# Residue replacements in a minibinder against a nuclear transport factor 2 family protein

The target was a nuclear transport factor 2 family protein from Bradyrhizobium.

Target sequence: MAQEAIMNAFRRAFTGYENNDRAQLLALMDDAVVFEFPDTVPYGGRYEGLDAYKALWARLYATYYKAFDYDLKRLIDGGDHVVAEVIARAVAKTGQQLDYEQCLVFALRDGRIVHGKVHADTERLCAFLARCELL

Starting binder sequence: GLTKDQAMDGIIFASKDIPGFTAANIEEFKGKKSTDEVMALVEKVAPDAKASDAALVRSLADQKYN

Here is the predicted structure of the unmutated complex.
Amino acid sequence: MAQEAIMNAFRRAFTGYENNDRAQLLALMDDAVVFEFPDTVPYGGRYEGLDAYKALWARLYATYYKAFDYDLKRLIDGGDHVVAEVIARAVAKTGQQLDYEQCLVFALRDGRIVHGKVHADTERLCAFLARCELL
Amino acid sequence: GLTKDQAMDGIIFASKDIPGFTAANIEEFKGKKSTDEVMALVEKVAPDAKASDAALVRSLADQKYN
């Protein structure tokens, strides 16, 4: 897949609430993708495989969130890495909303995502979940 | 483990990633009473679903009903 098409898939996945379309991004993920979340959030750690990634998000929507969307601030094309600077827009099960900063770093191999890592304002997220009594 | 309501929310979310599901089909999950009924709806709506996606829905349905 050409680099321009890869960057467009990232834009569709992370552009504002009504335009957020993760289907093309999921299609780019290698079946053996490794995805990491900061250790300090309740679902922190390393998730190996696309199946584990999908299961994680099903669990997050089961447990914490009614909605989880992004506003893209900047997309950086590093060739074999892509960085998405976003504002994450989380709506908790309680209906309360938090906007907080994330930086998602993706490694590419042969046009596919093989690694993803979330860097985030974890203090704000954890305080939010605590205020919502979801911890 | 998930509560029964949490498991249903998981089923709904996991199904949104399966091609073929619409908002109307997703609402049909709420009336189901067993894992078998949930999986019958998946087979009806998305007979060509990836095995791993179907397995995720089954795992969540087992948490709700078993």

All structures and outcomes were predicted rather than measured, and real binding may differ.

## Step 1: P19M

The P19M variant was predicted to bind better and became the working design. Neither proline nor methionine at this helix 1 position made steady contact with the target. Nearby, binder Asp17 traded its salt bridge with target Arg22 for packing, while binder Ile18 and Asp53 gained packing against target Lys54. Removing proline's backbone constraint may have let the helix settle differently.

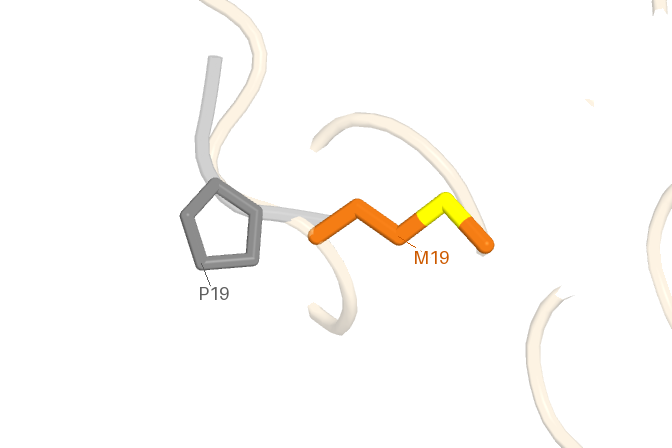
P19M, with the old side chain gray and the new one orange; target residues, blue in other close-ups, are too distant to be drawn. Dashes in these pictures mark polar contacts in a single prediction; the text follows the consensus of the predictions, so the two can differ.

## Step 2: F13L

Under F13L, predicted affinity fell sharply. In helix 1, binder Phe13 had rested against target Arg22, Trp57, Ala58 and Tyr61, whereas the leucine variant could not be placed reliably. Leucine is also hydrophobic, but probably lacked the broad, flat surface suited to this partly aromatic patch. Phe13 was retained.

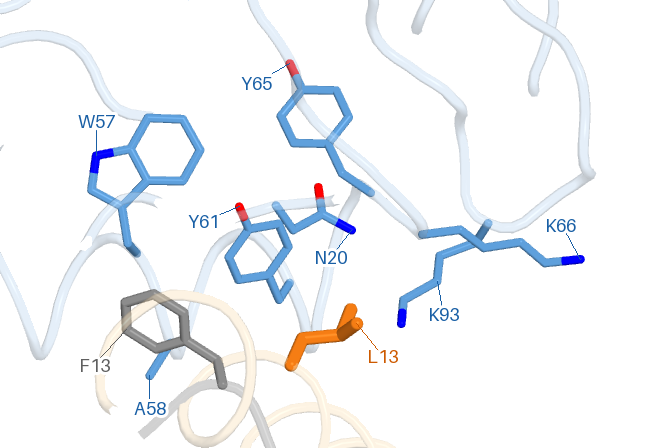
F13L, with target residues including Trp57, Ala58 and Tyr61.

## Step 3: D9Y and D53Q

D9Y with D53Q left the modelled hold far looser than that of the working design, and both were discarded. Binder Asp9 (helix 1) and Asp53 (helix 4) had formed salt bridges with target Lys93 and Lys54, respectively. No dependable complex emerged with the neutral replacements, plausibly because both charge pairs were removed, although their effects were not separated.

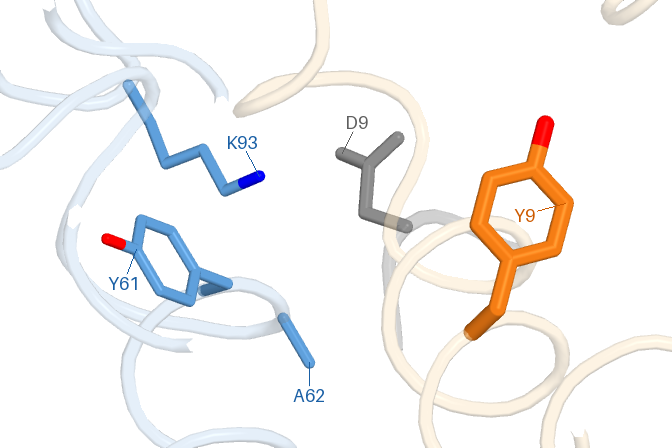
D9Y laid onto the earlier pose, beside target Tyr61, Ala62 and Lys93.

## Step 4: G10I

The G10I variant's computed grip was much looser than before, so glycine stayed. Binder Gly10, in helix 1, had only grazed target Ala58 and Ala62, and with isoleucine the binding position became uncertain. The absence of a side chain probably allowed a close approach between helices that branched isoleucine obstructed.

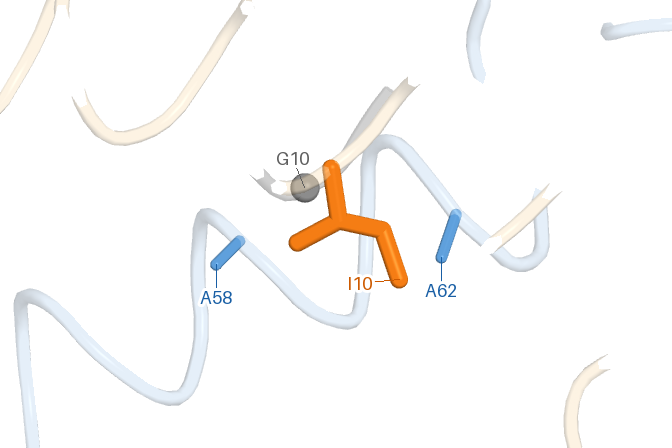
G10I, with target Ala58 and Ala62.

## Step 5: F13V and L56N

Carrying F13V and L56N, the binder was severely impaired in predicted binding and was set aside without a credible bound arrangement. Valine removed the ring facing target Trp57 and Tyr61. Asparagine put a polar amide in helix 4, where binder Leu56 had lain against target Lys54 and Ala55. Either loss of nonpolar surface could have contributed.

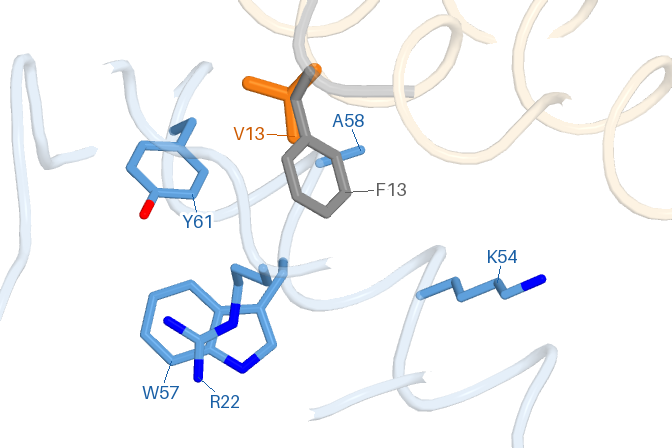
F13V, with target Arg22, Lys54, Trp57, Ala58 and Tyr61.

## Step 6: L2F and Q6Y

The variant with L2F and Q6Y showed no clear gain or loss in predicted binding and was not adopted. Binder Leu2, in the opening loop, and Gln6, in helix 1, had both touched target Ala62. Phe2 instead met target Lys93 and Leu134, while Tyr6 kept Ala62 and added Lys93. These gains may have been offset elsewhere: binder Lys50 lost a salt bridge with target Asp31, and binder Asp17 approached the like-charged target Asp21.

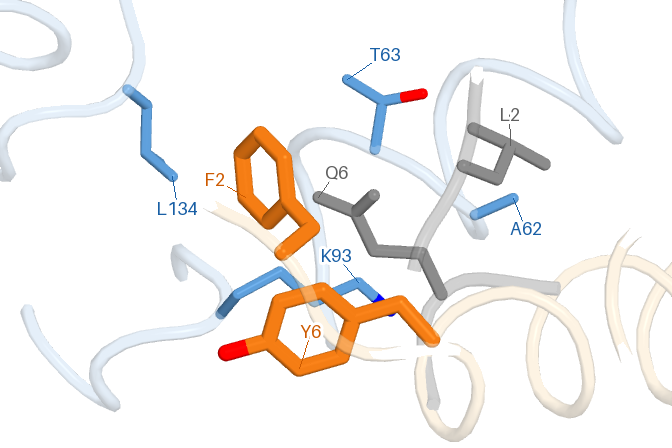
L2F and Q6Y, with the old binder laid onto the new pose, beside target Ala62, Thr63, Lys93 and Leu134.

## Step 7: Q6M

Under Q6M, computed affinity declined, and glutamine was retained. Methionine extended the contact with target Ala62 to Thr63 and Lys93, but binder Leu2 lost its own contact with Ala62. As in step 6, binder Lys50 lost its bridge and binder Asp17 neared target Asp21. These costs apparently outweighed the added packing and a new hydrogen bond from binder Lys16 to the backbone of target Asn20.

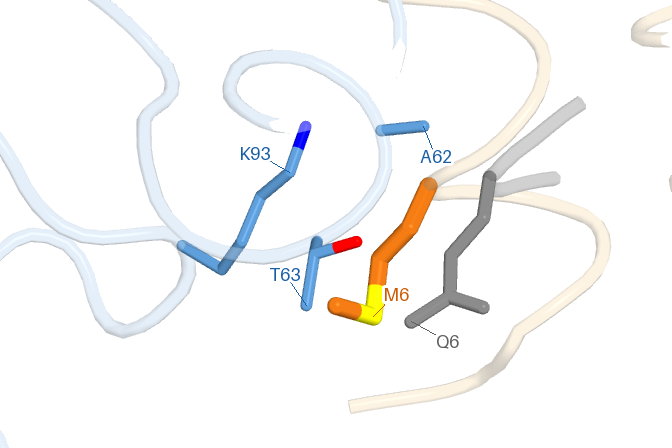
Q6M, with target Ala62, Thr63 and Lys93.

## Step 8: K16G

K16G left the predicted hold about as it was, and the working design stood. Binder Lys16, in helix 1, had merely brushed target Asn19, and glycine made no lasting contact. Binder Phe21 gained packing against target Asn20 and Asp21, while the contact changes of step 1 were reversed. The lysine appeared dispensable, or these shifts compensated for its loss.

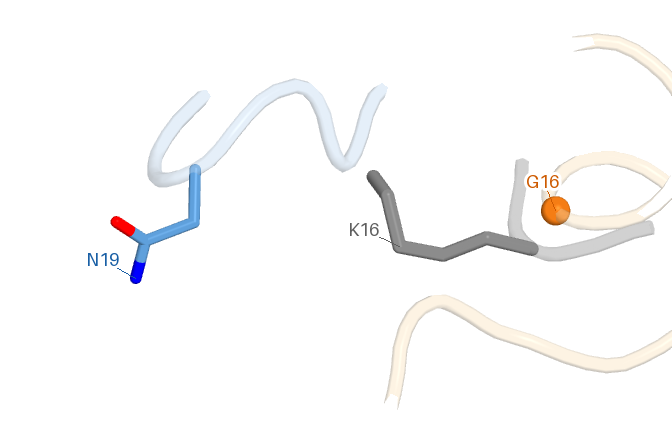
K16G, with target Asn19.

## Step 9: F13L and L60F

With F13L and L60F, the modelled grip was far looser than before, and the pair was rejected. Binder Leu60, in helix 4, had lightly touched target Ala58. Adding a ring there while removing the one facing target Trp57 and Tyr61 gave no reliable complex. F13L alone had already been very damaging, so the effect of L60F remained unknown.

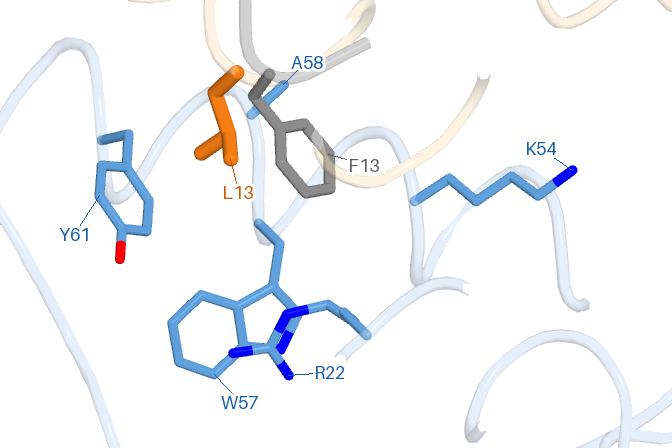
F13L, with target Arg22, Lys54, Trp57, Ala58 and Tyr61.

## Step 10: Q6R

Carrying Q6R, the binder was expected to bind far less well than the working design and was dropped. Arginine touched target Ala62 just as glutamine had, while binder Asp17 came against the like-charged target Asp21. That repulsion may have contributed, but a similar approach was tolerated in step 6, and the contacts did not explain so large a loss.

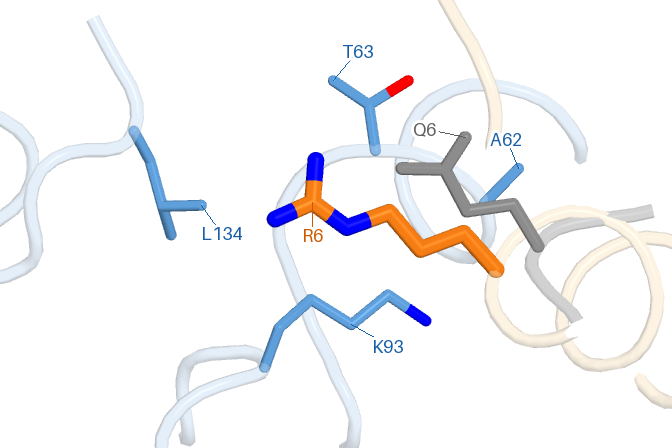
Q6R, with target Ala62, Thr63, Lys93 and Leu134.

## Step 11: D17F and K50N

The variant with D17F and K50N was predicted to bind far worse and was discarded. Binder Asp17 had leaned against target Arg22, and binder Lys50, in a loop, had paired with target Asp31 despite lying near target Lys54. The variant's placement was uncertain. A bulky ring beside charged residues, the loss of the salt bridge, or both could have been responsible.

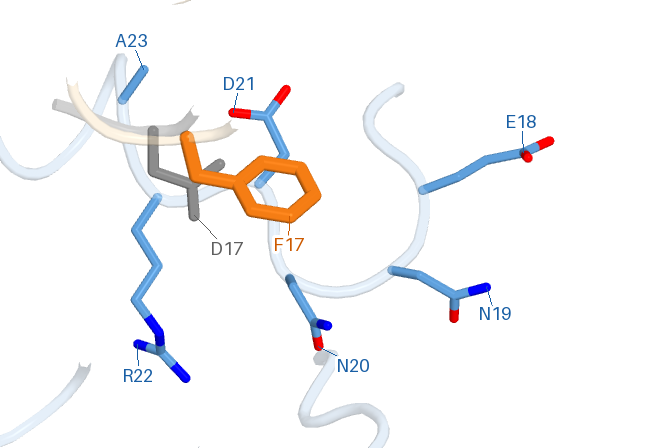
D17F, with target residues including Asn20, Asp21 and Arg22.

## Step 12: L2K and D9Y

Under L2K and D9Y, modelled affinity dropped steeply, and neither was kept. Lysine placed a charge where binder Leu2 had met target Ala62, tyrosine removed the acidic partner of target Lys93, and no trustworthy pose resulted. This second loss involving D9Y suggested that the salt bridge mattered, although that replacement was not tested alone.

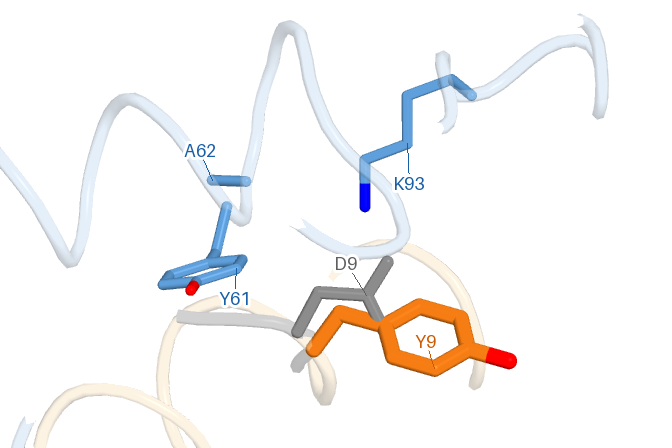
D9Y overlaid on the earlier pose, with target Tyr61, Ala62 and Lys93.

## Step 13: M8K and D17N

M8K with D17N, both in helix 1, tightened the predicted hold, and the pair entered the working design. Binder position 8 had no steady target contact before or after. Binder Asn17 kept the packing against target Arg22 and added a hydrogen bond to its backbone. An amide can donate hydrogen bonds and would avoid repulsion from target Asp21, offering a plausible explanation, though a contribution from M8K could not be excluded.

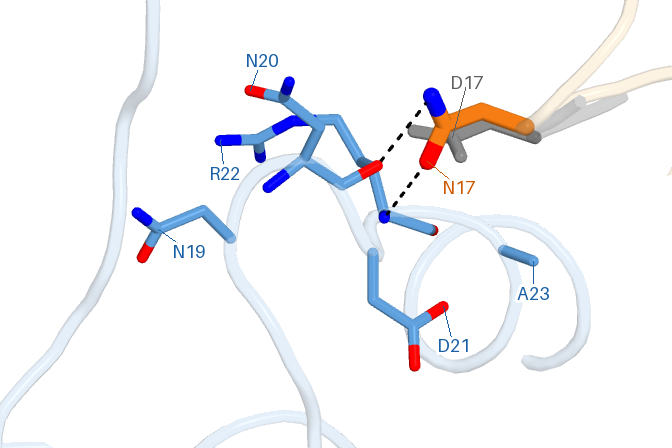
D17N, with target Asn19, Asn20, Asp21, Arg22 and Ala23.

## Step 14: L56N

The L56N variant's computed grip was much looser than that of the new working design, so leucine remained. Binder Leu56 had covered target Lys54 and Ala55, and asparagine alone sufficed to leave the binding mode unresolved. A short polar side chain was probably a poor match for alanine's methyl group and lysine's hydrocarbon stem.

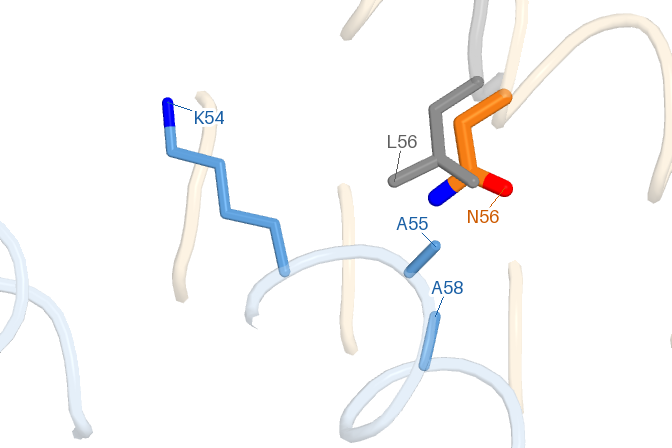
L56N, with target Lys54, Ala55 and Ala58.

## Step 15: I18Y and G31K

Carrying I18Y and G31K, the binder improved in predicted binding, and both replacements were carried forward. In helix 1, binder Ile18 had contacted target Lys54. Tyrosine preserved that contact, reached target Leu26 and hydrogen-bonded to the Lys54 backbone, while binder Leu56 lost its packing against that lysine. Position 31, in binder helix 2, made no persistent contact with either residue in place. Tyrosine's longer reach and hydroxyl group may have explained the gain, but the replacements were only assessed together.

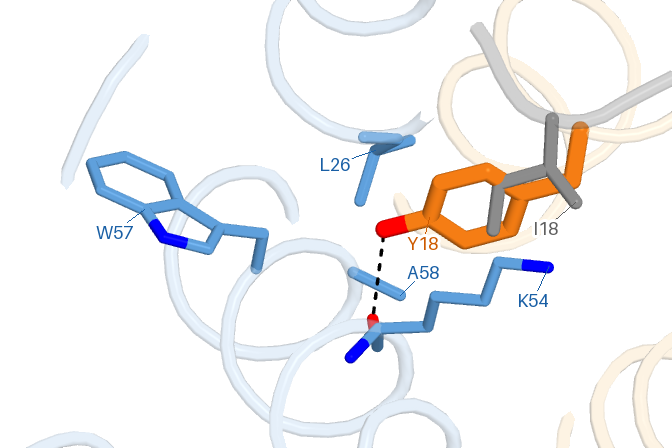
I18Y, with target Leu26, Lys54, Trp57 and Ala58.

## Step 16: D9I and G10Q

The variant with D9I and G10Q was computed to bind far worse and was not retained. It could not be positioned with confidence. Isoleucine could not replace the salt bridge to target Lys93, and glutamine added bulk where glycine had skimmed target Ala58 and Ala62. Lost charge pairing and crowding were both consistent with earlier steps.

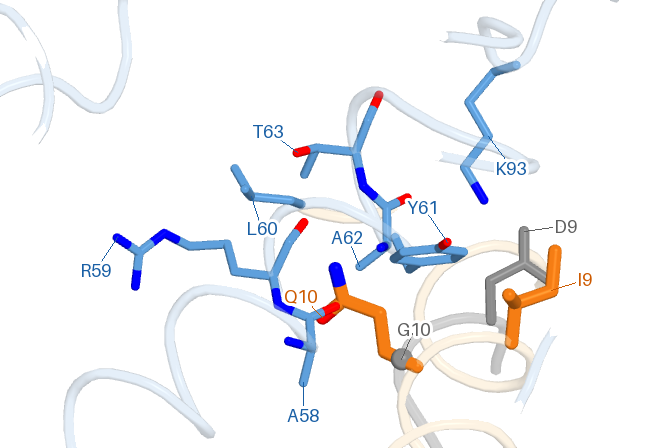
D9I and G10Q laid onto the earlier pose, with target residues including Ala58, Tyr61, Ala62 and Lys93.

## Final design: M8K, D17N, I18Y, P19M and G31K

The best design was that of step 15, which had a confidently modelled interface and was predicted to bind far better than the starting binder.

Final binder sequence: GLTKDQAKDGIIFASKNYMGFTAANIEEFKKKKSTDEVMALVEKVAPDAKASDAALVRSLADQKYN

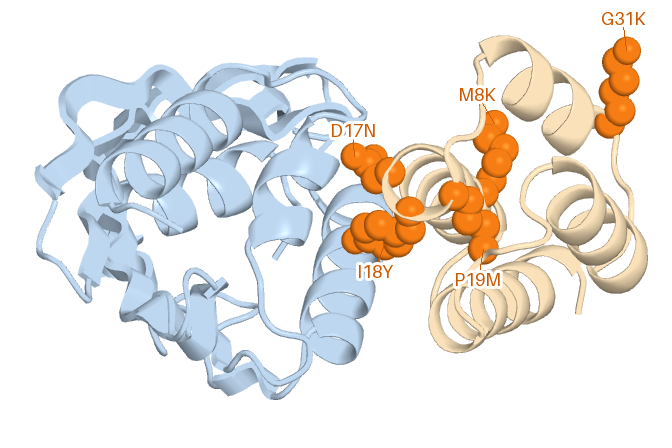
The final complex, with the target pale blue, the binder pale orange and side chains differing from the start as orange spheres.

The predictions favored an interface carried by binder helices 1 and 4, with aromatic Phe13 against target Arg22, Trp57, Ala58 and Tyr61, glycine at position 10, and hydrophobic Leu56 against target Ala55. Around these, acidic binder Asp9 and Asp53 paired with target Lys93 and Lys54, binder Lys50 and Ser52 engaged target Asp51, and binder Leu2 and Gln6 touched target Ala62.

They also favored methionine over proline at binder position 19 and, each within a pair of replacements, a neutral amide at 17 and a tyrosine at 18 reaching target Leu26 and Lys54. Asn17, however, was not among the final design's steady contacts. The predictions argued against smaller aliphatic residues at 13, bulk at 10, a polar amide at 56, methionine or arginine at 6 and, less directly, removing the negative charge at 9.